# Tuning a minibinder against a Flavobacteriales DUF7793 protein

The target is a DUF7793 domain-containing protein from Flavobacteriales, possibly one domain of a longer chain. The binder is a helical minibinder of 78 residues.

Target sequence: MVLKELSVVSKIGIPSADINIYSNDIMHIHIKVRNTFELSDSMEIVEARTKLAQGKKYPVLYTTEHSFVTPSKEVNNYVASEERSKLVIADAFVIKSLPQRLAAKTYMLFKGPVRPTRFFSNNSDAIEWLKTFL

Starting binder: MKLEEILKEVIEEIPNEAETIEEAFQLAKSLRRQIKIMVSYLLDEGDYESAIKIIKLEKKIDKEIAKLKIELYKKENQ

The site combines helices and loops. The target's Leu98, Pro99, Leu102 and Phe110 offer a nonpolar surface, bordered by Lys73, Arg101, Lys105 and Lys111, while its loops present Asn35, Thr36, Phe68 and Thr70. The binder lays its second helix across this site, with its first helix alongside.

All structures and outcomes here reflect a computed view of the interface, not laboratory measurements. Each mutant is built on the running best and compared with it, beginning with the starting binder.

## Y41L

Y41L makes the binder less sticky toward the target in the prediction. On helix 2, Tyr41 lies against the target's Lys73, Thr106, Phe110 and Lys111 and hydrogen bonds to Asn76. Leucine keeps only the Phe110 contact. It probably lacks the reach and polar tip to span this patch, and the starting binder stays.

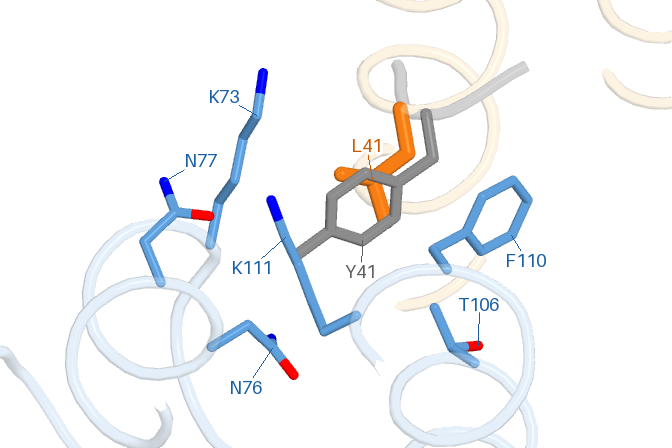
Y41L near the target's Lys73, Asn76, Thr106, Phe110 and Lys111, with the old side chain gray, the new one orange and target residues blue, as in all close-ups. Throughout, dashed lines are the polar contacts of just the one model drawn; the text goes by what most predictions agree on, which may be fewer bonds.

## R33Q and Y41R

The computed verdict on the R33Q, Y41R mutant is a severely impaired binder. Gln33 retains the target's Thr36 but loses arginine's hydrogen bonds to Thr70 and the Asn35 backbone. Arg41 touches Lys73 and Phe110 and bonds to Asn77, but gives up Thr106 and Asn76 and brings positive charge close to Lys111. Repulsion and the missing ring may both contribute, though the two substitutions cannot be separated here. Neither is kept.

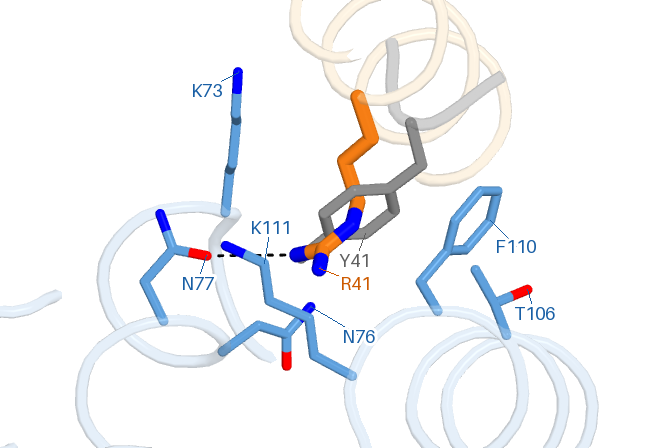
Y41R among the target's Lys73, Asn76, Asn77, Thr106, Phe110 and Lys111.

## V10I

V10I leaves predicted affinity essentially unaltered. Either side chain reaches from helix 1 to the target's Leu98 and Leu102, so the extra carbon seems to fit without adding anything useful. Val10 stays.

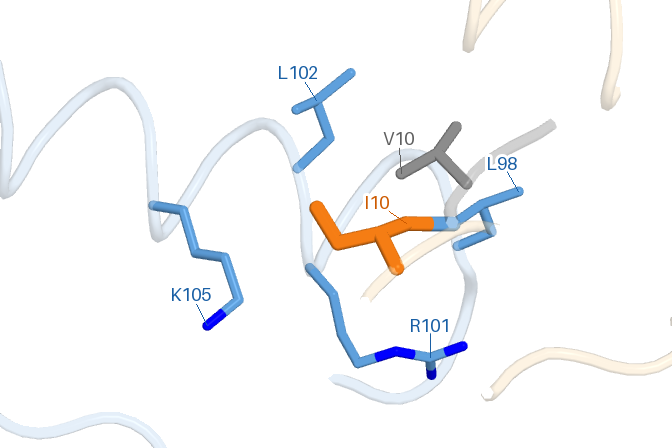
V10I beside the target's Leu98, Arg101, Leu102 and Lys105.

## E13V

E13V is worth a look because it barely moves predicted binding. Valine preserves this helix 1 position's contact with the target's Leu98 but cannot form glutamate's salt bridge to Arg101. That bridge appears dispensable, as solvent-exposed ion pairs often are. The running best is unchanged.

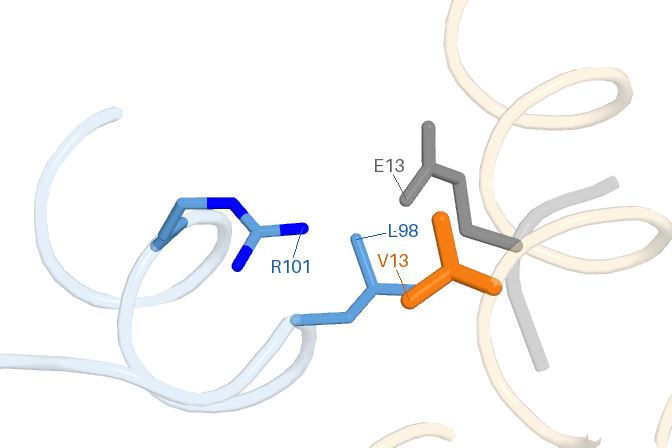
E13V beside the target's Leu98 and Arg101.

## E17A and L42V

Bearing E17A and L42V, the binder is predicted to bind more strongly. Glu17, in the loop after helix 1, touches the target's Ser97 and Leu98, bonds to the Leu98 backbone and pairs with Arg101. Alanine keeps just the packing against Leu98. On helix 2, Val42 meets Phe110 as leucine does, while binder residues Ser30 and Arg33 lose hydrogen bonds to the target's Thr70.

These losses do not explain the gain, although a small nonpolar residue may sit more comfortably beside Leu98 than a charged one. Both substitutions enter the running best.

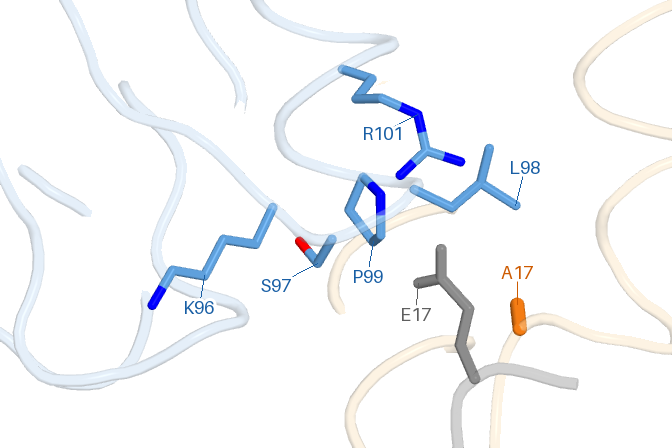
E17A near the target's Ser97, Leu98, Pro99 and Arg101.

## D62P

D62P renders the modelled binder stickier toward the target. Position 62 lies in helix 3, and neither residue there makes a lasting target contact. Elsewhere, the binder's Leu3 gains the target's Leu109 and Phe110, and Leu27 gains Leu98, while Leu31 loses Leu102 and Met38 loses Thr106.

Proline tends to bend or break helices, so it may shift how the binder sits, but the mechanism is uncertain. Pro62 joins Ala17 and Val42 in the running best.

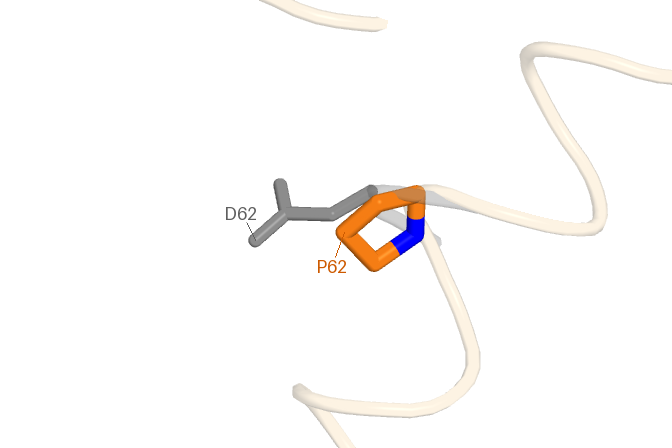
D62P, with the old binder laid onto the new pose and no target residue close enough to draw.

## S30A and I35V

For the S30A, I35V mutant, the prediction is an equivalent binder. Ala30 still rests on the target's Pro99 but loses serine's hydrogen bond to the Phe68 backbone. Val35, like isoleucine, only grazes Leu102. Trimming these helix 2 side chains seems tolerable, but the pair is not adopted.

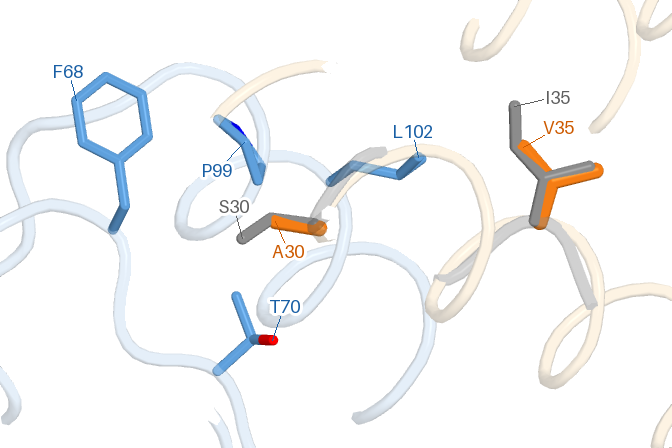
S30A and I35V near the target's Phe68, Thr70, Pro99 and Leu102.

## Q26I and S30Y

Together, Q26I and S30Y decrease predicted affinity. Ile26 keeps glutamine's contact with the target's Phe68. Tyr30 packs against Phe68 and Pro99 and bonds to Asn35, giving up the Phe68 backbone bond. Other contacts rearrange, with the binder's Ala17 leaving Leu98 and Glu23 leaving Phe68.

Since alanine is tolerated at position 30, tyrosine's bulk is a likelier problem than the lost bond, though Ile26 may also contribute. Both are discarded.

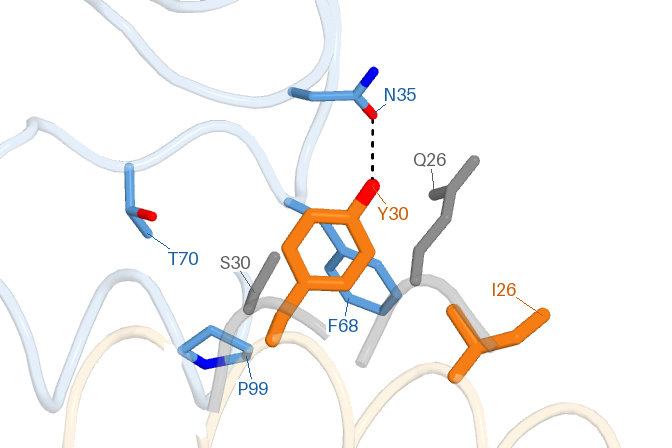
Q26I and S30Y near the target's Asn35, Phe68, Thr70 and Pro99.

## M38N

M38N merits attention for having little effect on predicted binding. This helix 2 position trades methionine's contact with the target's Leu102 for packing and a hydrogen bond at Thr106, while the binder's Leu7 picks up Leu102. The exchange seems to balance, and Met38 stays.

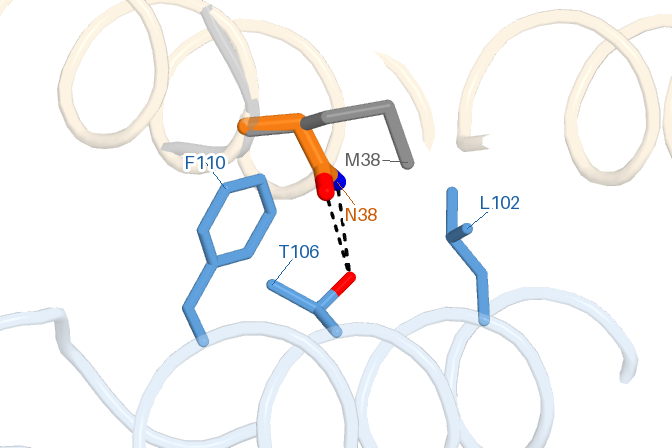
M38N beside the target's Leu102, Thr106 and Phe110.

## I6L

With I6L, the binder's expected binding strength is about the same. Leu6 keeps helix 1 against the target's Lys105 and adds Leu102. However, the binder's Leu3 loses Leu109, and Glu9 loses its salt bridge to Lys105. The changes may offset each other, and Ile6 is retained.

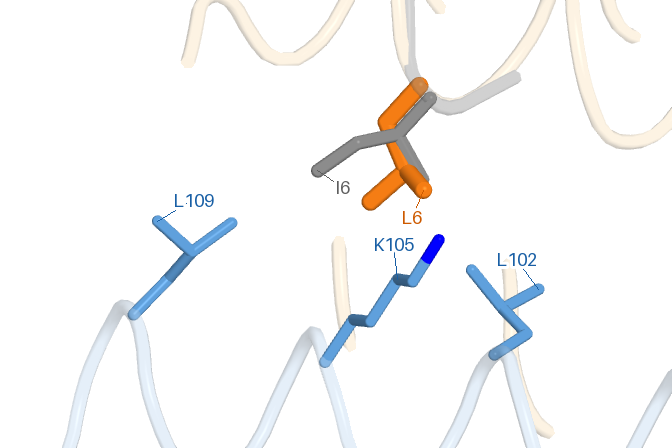
I6L beside the target's Leu102, Lys105 and Leu109.

## E23K and I35E

E23K and I35E leave the binder far less sticky in the prediction. In the running best, helix 2 residue Glu23 touches the target's Phe68, and Ile35 brushes Leu102. The mutant has no reliably modelled placement, so its contacts cannot be read. Reversing one charge and putting another at a hydrophobic position could disturb docking or the binder's own packing. Neither substitution can be singled out, and both are dropped.

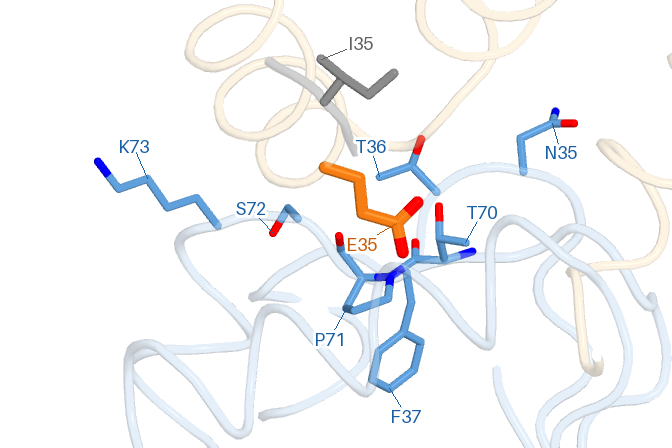
I35E, with the mutant laid onto the earlier design's pose, and the target's Asn35, Thr36, Phe37 and Thr70 to Lys73.

## E12A and V42L

The E12A, V42L mutant is judged an equivalent binder by computation. Position 12 on helix 1 has no persistent target contact either way, and the restored Leu42 meets the target's Phe110 just as valine does. This hints that E17A matters more than L42V in their shared gain, although E12A clouds the comparison. The running best stands.

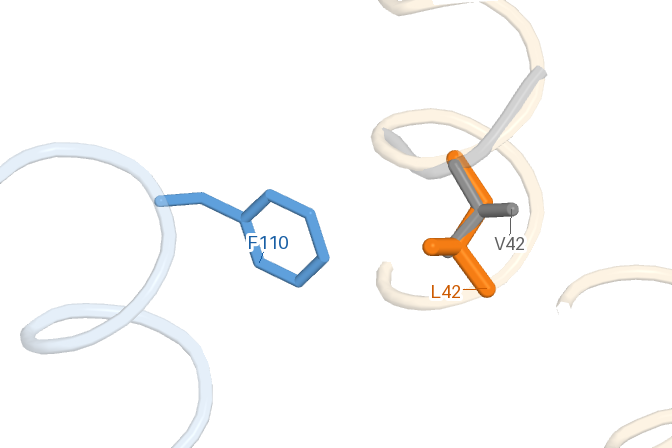
V42L against the target's Phe110.

## I37V

I37V does not appreciably alter predicted affinity. The shorter helix 2 side chain keeps the target's Lys73 but loses Ser72, and the binder's Tyr41 switches its hydrogen bond from Asn76 to Asn77. The site seems to accommodate this adjustment, and Ile37 stays.

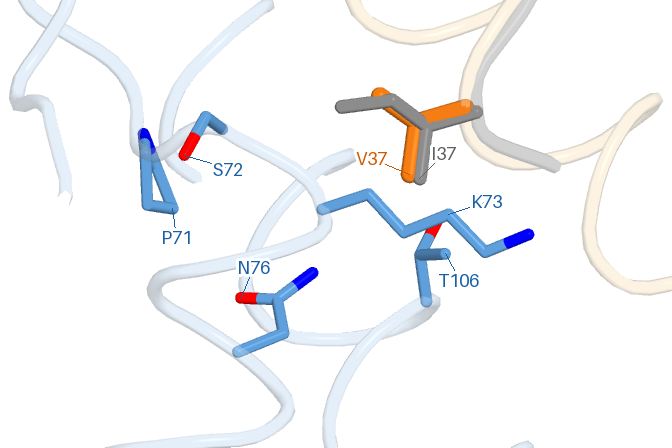
I37V near the target's Pro71, Ser72, Lys73, Asn76 and Thr106.

## E45D

E45D is instructive because predicted binding holds steady. Glu45 on helix 2 leans on the target's Phe110, which the shorter aspartate hardly reaches. The binder's Glu13 also loses its bridge to Arg101. Both contacts look peripheral, and the substitution is not kept.

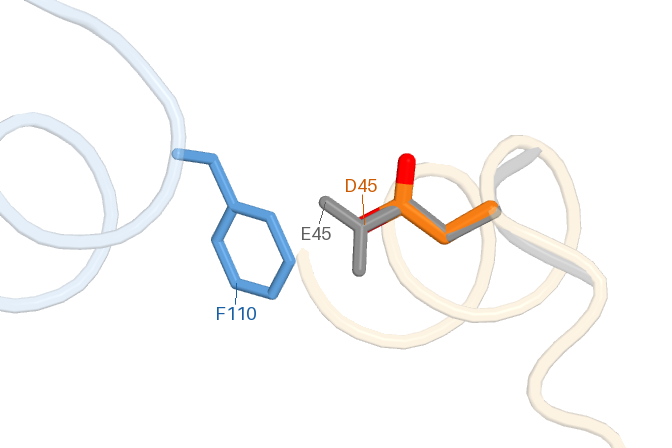
E45D beside the target's Phe110.

## R33N and E45A

Carrying R33N and E45A, the binder is expected to bind with much the same strength. Asn33 only skims the target's Thr36, losing arginine's hydrogen bonds to Asn35, Thr36 and Thr70, and Ala45 lets go of Phe110. This tolerance points toward Y41R as the main liability in the earlier R33Q, Y41R mutant, without proving it. Neither substitution is carried forward.

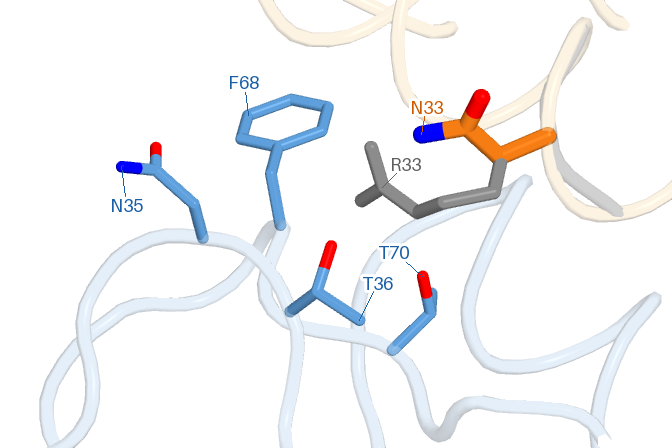
R33N near the target's Asn35, Thr36, Phe68 and Thr70.

## E13Y

E13Y makes the modelled binder neither more nor less sticky. Tyrosine keeps the target's Leu98 and packs against Arg101 in place of the salt bridge. Glutamate, valine and tyrosine all touch Leu98 and perform similarly, suggesting a permissive position. Glu13 stays.

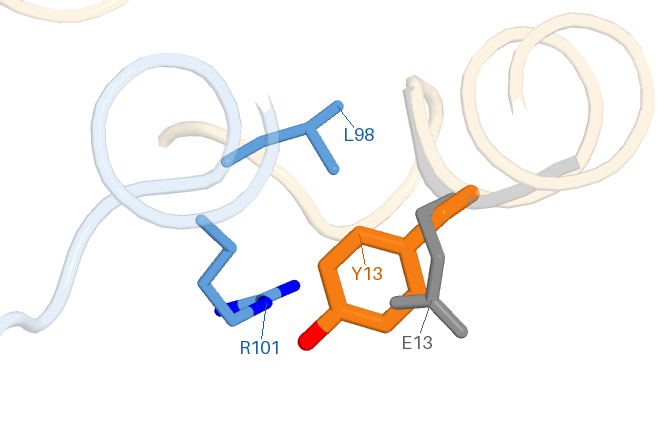
E13Y beside the target's Leu98 and Arg101.

## What this target wants from a binder

The best design carries E17A, L42V and D62P. It has a confidently modelled interface and is predicted to bind far better than the starting binder.

Final binder: MKLEEILKEVIEEIPNAAETIEEAFQLAKSLRRQIKIMVSYVLDEGDYESAIKIIKLEKKIPKEIAKLKIELYKKENQ

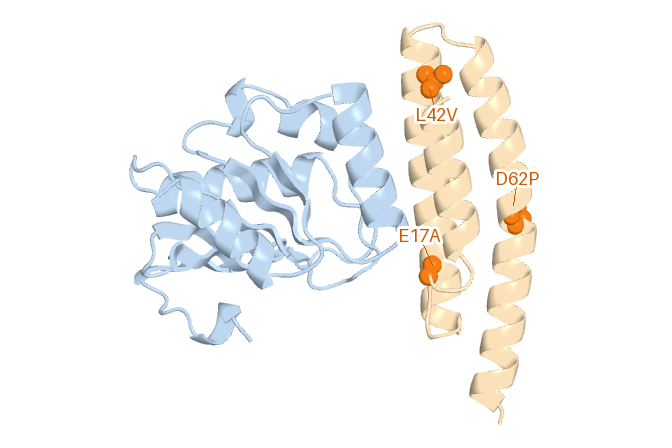
The final complex, with the target pale blue, the binder pale orange and the side chains that differ from the start as orange spheres.

The predictions favor tyrosine at binder position 41, where a ring and hydroxyl span the target's Lys73, Asn76, Thr106 and Phe110. They also favor nonpolar cover: the binder's Val10, Ala17, Leu27 and Leu31 around the target's Leu98, Pro99 and Leu102, and Leu3 with valine or leucine at 42 against Phe110. Pro62 appears to help indirectly.

The binder's Gln34 bonds to the target's Thr70 and Pro71 backbone, and Ser40 and Asp44 engage Lys73, but no mutant tests these positions. Binder positions 6, 10 and 37 accept similar aliphatic side chains, while 13, 33, 38 and 45 tolerate broader changes.

The predictions argue against leucine at 41 and, less certainly because the evidence comes from paired substitutions, against arginine at 41, bulk at 30, and lysine at 23 combined with glutamate at 35. They favor keeping position 30 small and position 35 hydrophobic.